A proline, with its rigid ring and no backbone NH to donate, sits in a helical stretch on the surface of the target, a stress-response A/B barrel domain-containing protein from leotiomyceta. The binder is a 68-residue minibinder.

Target sequence: MDLTASKNFIVDVNNHPQKTCERMLALKDKCVHHTSKQPYIKSTSGGKDNSPEGIQSGMTHAFIVEFESAADRDYYVQSDPSHLAFVKTLDGLVEKVQVIDFTDGVL

Starting binder: NEEEEEDGLIVIAELREEEDENGRRRRTLTFAYMPEYDVFILRLEDGDGRLLKARAIDREELPAFLAQ

The two are predicted to dock like this:
Amino acid sequence: MDLTASKNFIVDVNNHPQKTCERMLALKDKCVHHTSKQPYIKSTSGGKDNSPEGIQSGMTHAFIVEFESAADRDYYVQSDPSHLAFVKTLDGLVEKVQVIDFTDGVL
Amino acid sequence: NEEEEEDGLIVIAELREEEDENGRRRRTLTFAYMPEYDVFILRLEDGDGRLLKARAIDREELPAFLAQ
Repeated sequence: MDLTASKNFIVDVNNHPQKTCERMLALKDKCVHHTSKQPYIKSTSGGKDNSPEGIQSGMTHAFIVEFESAADRDYYVQSDPSHLAFVKTLDGLVEKVQVIDFTDGVL
Repeated sequence: NEEEEEDGLIVIAELREEEDENGRRRRTLTFAYMPEYDVFILRLEDGDGRLLKARAIDREELPAFLAQ
């Protein structure tokens, strides 16, 4: 019922970030529930920082992943093999990742 | 072994806990490989097919993991 989203920041110090970003965005199509085989990510967006404010704290990219429920977000985080494998590939490719999850309107 | 592929996941081994005396709640441990990422997945499911735990293991970690 409530919308849950997370923001992910990827800093790629030693490589062009293109492949990592493409893999992050591809998760929408690759992530499916184990039993039903149905995609469950509502939307994904993201890209390279272009803020002029200068307070990015070294972050270069941001992504938002939107879910229909906290249960779908929990599956994504804890269980989905495509997401788990993607996270594992980040070792050595990115300097820092930060994640914030929220429900829209819950302050 | 009819479940060979699951969205790029190749099952290597599957261990199924024997049913209790009531025939309920069999846990299944699955070890699989994802060629696209060159990563291994270990998954534990309850008798209803719900995932209880999952872990990704890269190729570099694999020898130490298998030695446990």

All structures and outcomes here are computed, and none has been checked by experiment. Each variant is made from the template, meaning the best design so far, and compared with it. Changes always refer to binder residues.

The Y37I/R43Q/D58E variant is predicted to bind less tightly than the starting template. It removes an aromatic ring from one loop, neutralizes a charge on strand 3 and lengthens an acidic side chain in another loop. Neither design can be placed reliably on the target, so contacts cannot explain the difference.

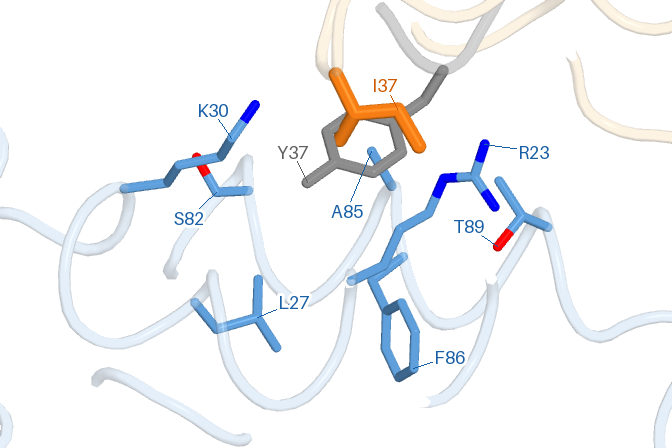
Y37I, with the old side chain in gray, the new one in orange and target residues, including R23, F86 and T89, in blue. Dashes in these pictures mark polar contacts in a single prediction; the text goes by what most predictions agree on, which may be fewer bonds.

The modeled complex suggests that I41Y greatly tightens binding. The binder now has a defined position, with the strand 3 tyrosine lying against target P81 and hydrogen bonding to the backbone of target S79. Aromatic rings pair well with proline, and the hydrogen bond plausibly fixes the orientation. This variant becomes the template.

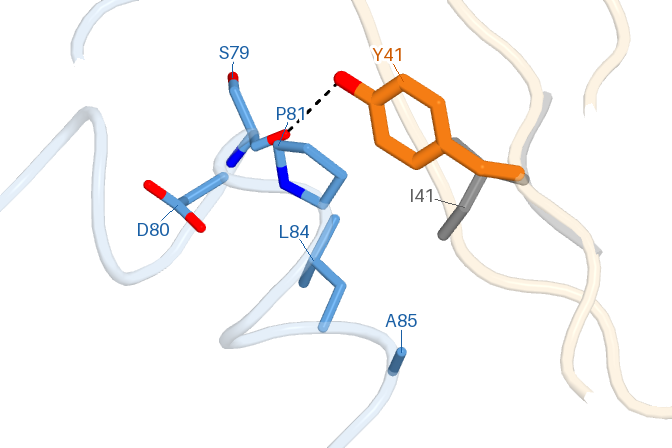
I41Y beside target S79, D80, P81, L84 and A85.

E36D/D58S improves predicted binding. The shorter acid at binder position 36 keeps the salt bridge to target K30 and adds a backbone hydrogen bond to target R23, while binder Y37 gains contact with target S82. At position 58, an aspartate close to target D91 gives way to a serine that grazes target K88, presumably easing repulsion between like charges. Either change could be responsible, and both are carried forward.

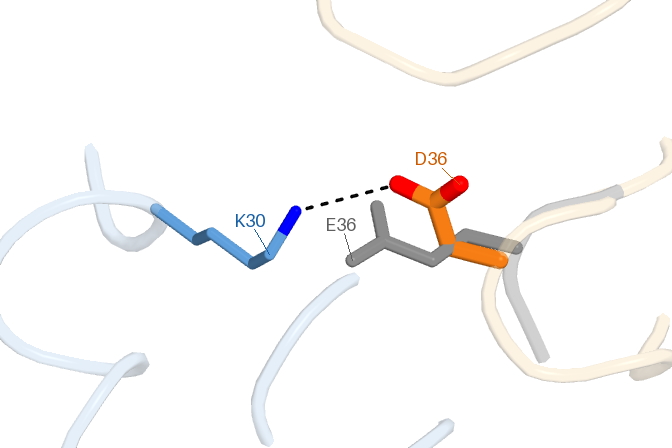
E36D with target K30.

If E2N/F31L/R43F is made, the binder is expected to bind better. Positions 2 and 31 make no lasting contact before or after, and phenylalanine at 43 rests on target H34, as the arginine does in the template. A neutral ring may suit the histidine, but the contacts offer no clear explanation, especially as binder Y37 and L51 lose their packing on target S82 and S79, respectively. All three changes enter the template.

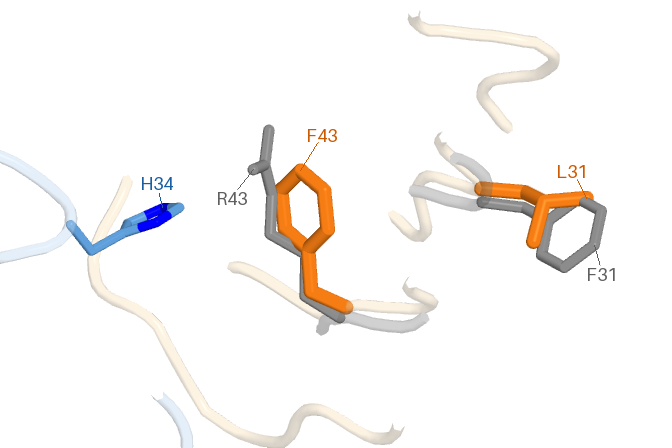
R43F and F31L, shown with target H34.

The short version for I12L/D36E/Y41I: worse predicted binding. Position 12 stays out of the interface, and E36 keeps the interactions that D36 makes with target R23 and K30. Isoleucine at 41 reaches target P81 and A85 but cannot hydrogen bond to S79, and binder M34 slips off target A85. The missing hydrogen bond is the likeliest cause, although it is not isolated here.

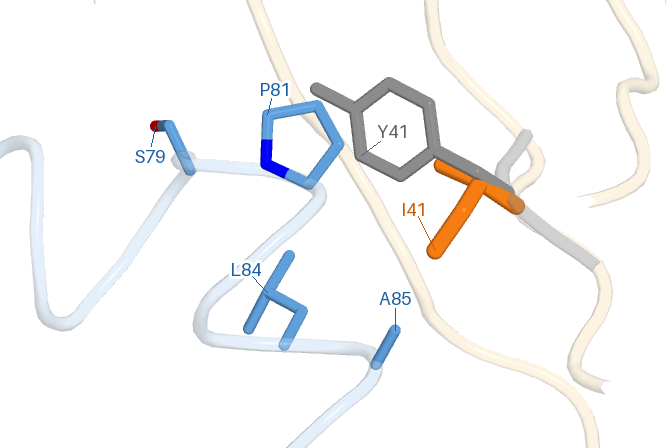
Y41I among target S79, P81, L84 and A85.

The E3F variant is predicted to bind about as tightly as the template. Neither glutamate nor phenylalanine at this helix 1 position holds a contact with the target. Binder L9 comes to rest on target P81 without evident benefit, and the change is not kept.

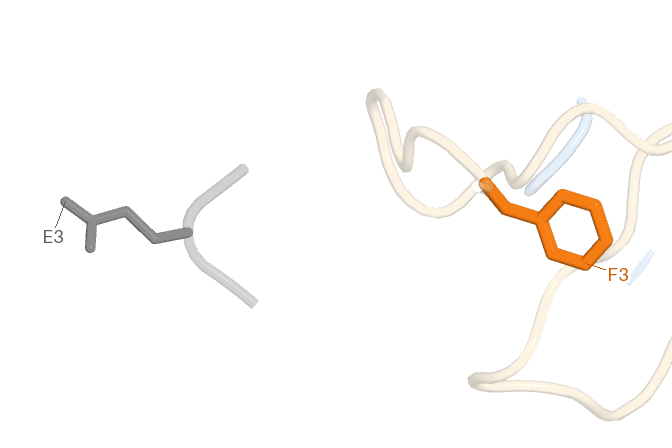
E3F, with the old binder laid onto the new pose and no target residue near enough to draw.

Modeling suggests that V39E/G49L/L51T greatly loosens binding, and the variant has no reliable placement. In the template, binder V39 sits against target A85 and K88, binder L51 leans on target H34, and binder G49 skims target H34 and T35. Burying a charge at 39, restricting the loop at 49 or losing hydrophobic surface at 51 could each contribute.

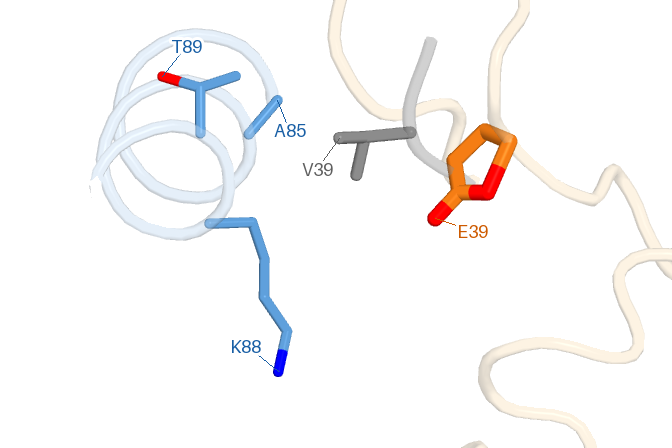
V39E near target A85, K88 and T89, with the variant laid onto the template's pose.

E5Q/G49L/L51N sharply impairs predicted binding. Position 5 is away from the target either way, but the loop lets go: L49 lacks the glycine's light contact with target H34 and T35, and N51 lacks the leucine's packing on H34. This points to the loop, though the two variants containing G49L both replace L51 as well, so the effects cannot be separated.

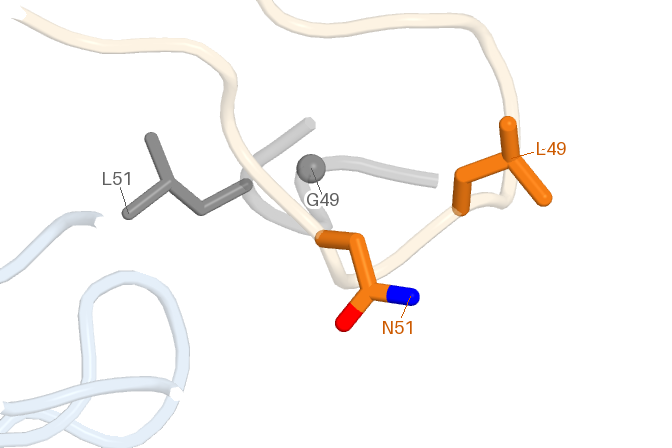
L51N and G49L, with the old binder laid onto the new pose and no target residue within drawing range.

With M34S/I57W, the binder is expected to bind far worse, and it no longer settles in a dependable position. The template's M34, on strand 2, covers target P81 and A85, a nonpolar patch that serine is probably too short and polar to fill. Binder I57 only brushes target K88, and a bulky tryptophan there may also disturb the fit.

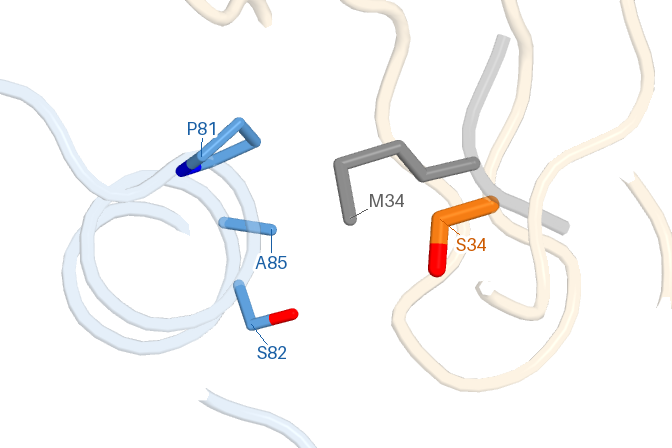
M34S facing target P81, S82 and A85.

The short version for R55Q: no predicted change. Arginine and glutamine at this strand 4 position both make only glancing contact with target L84, so the positive charge seems to matter little. The template keeps its arginine.

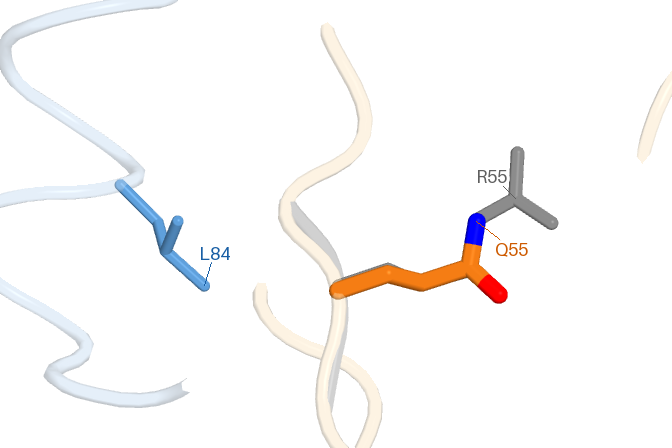
R55Q next to target L84.

The E14R/Y41M/R55Q variant is computed to bind less tightly than the template. Position 14 has no stable contact, and Q55 drifts clear of target L84. Methionine at 41 lies on target P81 and A85, and binder L51 picks up target S79 and P81, but the hydrogen bond to the S79 backbone is gone. As with isoleucine, nonpolar packing appears not to replace what tyrosine provides.

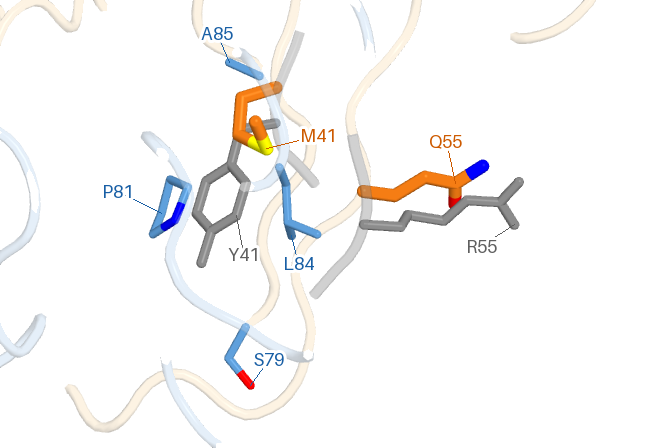
Y41M and R55Q with target S79, P81, L84 and A85.

The modeled complex suggests that E3F/D7A/R55Q tightens binding. Helix 1 now joins the interface: F3 nestles among target V32, H33, H34 and P81, A7 lightly meets target P81 and S82, and binder E6 rests on target V32. Binder Y37 regains target S82, while position 55 still just grazes target L84.

E3F and R55Q each make little difference alone, so the gain seems to need D7A, by itself or in combination. A small neutral residue may let the helix approach closely enough for the phenylalanine to engage. All three changes are carried forward.

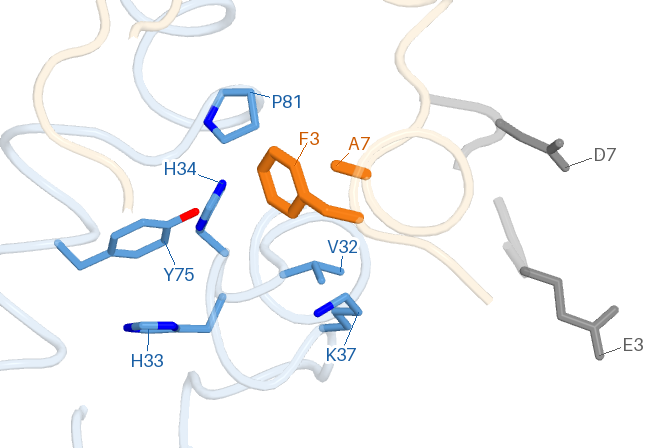
E3F and D7A near target V32, H33, H34 and P81, with the old binder laid onto the new pose.

F43Y/R50L makes essentially no difference to predicted binding. In this template, both positions have only marginal contact with target H34. Y43 loses that contact and L50 retains it, which suggests that both lie at a tolerant edge of the interface. Neither change is adopted.

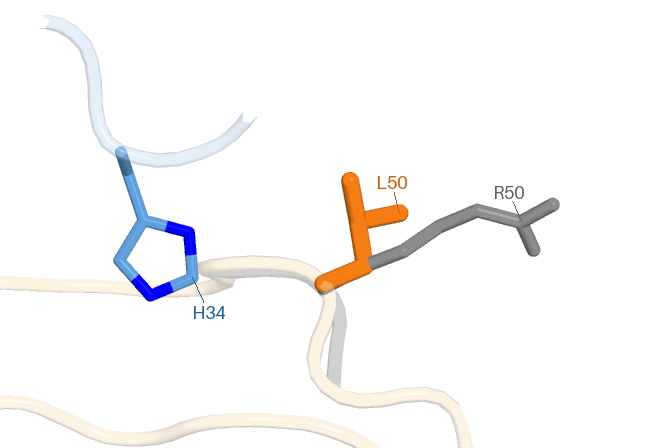
R50L alongside target H34.

If F3Y/Y37F/E61D is made, binding is expected to be far worse. Y3 loses the phenylalanine's whole patch, perhaps because its hydroxyl fits poorly there, and binder E6 and L51 come away from target V32 and Y75, respectively. The shorter D61 gives up the salt bridge to target K88. F37 keeps the tyrosine's packing and adds target K30, so positions 3 and 61 are the stronger suspects, though neither is isolated.

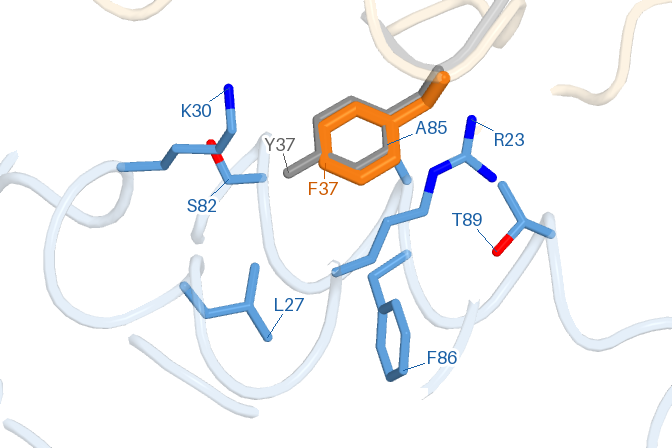
Y37F surrounded by target R23, L27, K30, S82, A85, F86 and T89.

The short version for Y41T: much worse predicted binding. Threonine has a hydroxyl but apparently lacks the reach, making no hydrogen bond to target S79 and scarcely meeting P81. Helix 1 also loosens, with binder F3 leaving target H33 and P81 and binder E6 leaving target V32. New contacts elsewhere, including a backbone hydrogen bond from binder G49 to target T35, do not compensate.

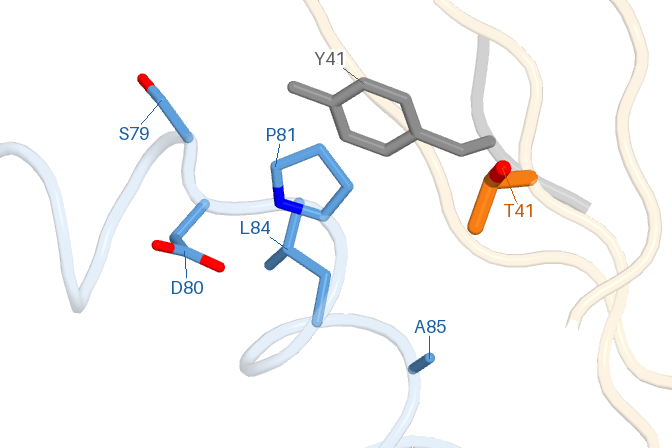
Y41T opposite target S79, D80, P81, L84 and A85.

The E6I/S58T variant is predicted to bind far less tightly than the template. I6 keeps target V32 and adds H34, and T58 sits more fully against target K88. However, binder E45 loses its hydrogen bond to target H34, binder F3 loses target H33 and binder Y37 loses target S82. The branched side chains may shift the binder off more useful contacts, but which change does so is unresolved.

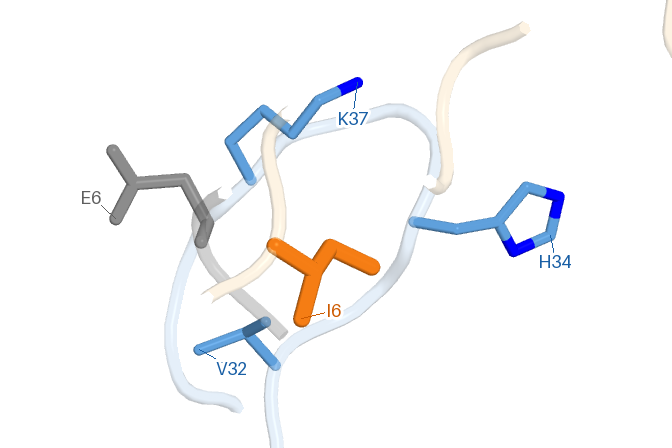
E6I with target V32, H34 and K37.

Modeling suggests that N2W loosens binding. Tryptophan lies against target K37, which asparagine hardly reaches, and binder S58 closes on target K88, while binder L51 parts from target Y75. The large ring may tilt the binder, although the contacts do not clearly account for the loss. The template stands.

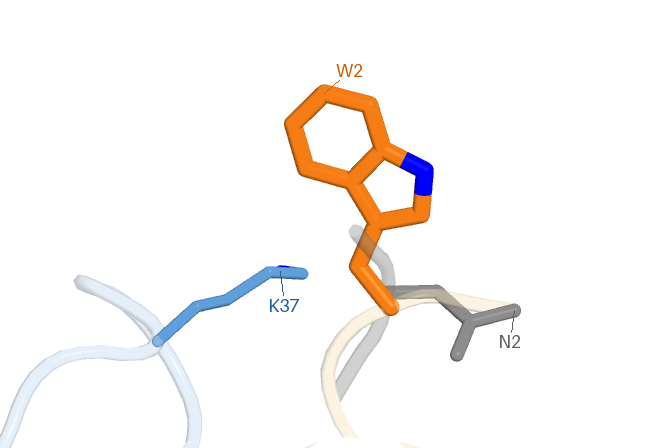
N2W beside target K37.

The best design overall is the template that emerges from E3F/D7A/R55Q. Relative to the start it carries E2N/E3F/D7A/F31L/E36D/I41Y/R43F/R55Q/D58S, and it has far better predicted binding and a confidently modeled interface.

Final binder: NNFEEEAGLIVIAELREEEDENGRRRRTLTLAYMPDYDVFYLFLEDGDGRLLKAQAISREELPAFLAQ

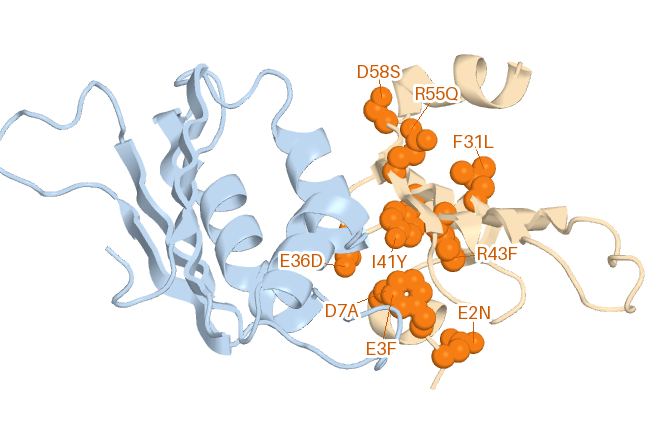
The final complex, with the target in pale blue, the binder in pale orange and side chains that differ from the start as orange spheres.

The predictions favor a binder that surrounds target P81 with aromatic and nonpolar side chains. The clearest preference is for tyrosine at binder position 41, which both covers the proline and reaches the backbone of target S79. Phenylalanine at 3, accompanied by alanine at 7, bridges the proline and the target's V32–H34 loop. Binder M34, Y37, V39 and A56 cover the helical surface around target A85 and K88, and binder L51 meets target H34 and Y75. Acidic side chains supply polar links, with binder D36 pairing with target K30, E61 with target K88 and E45 with target H34.

The predictions disfavor aliphatic or short residues at binder position 41 and tryptophan at 2. Evidence from combined changes also argues against polar replacements at 34, 39 and 51, leucine for G49, tyrosine at 3, a shorter acid at 61, an acid at 58 near target D91, and branched residues at 6 and 58 together. Added packing is a poor trade when it displaces the existing ring contacts and hydrogen bonds.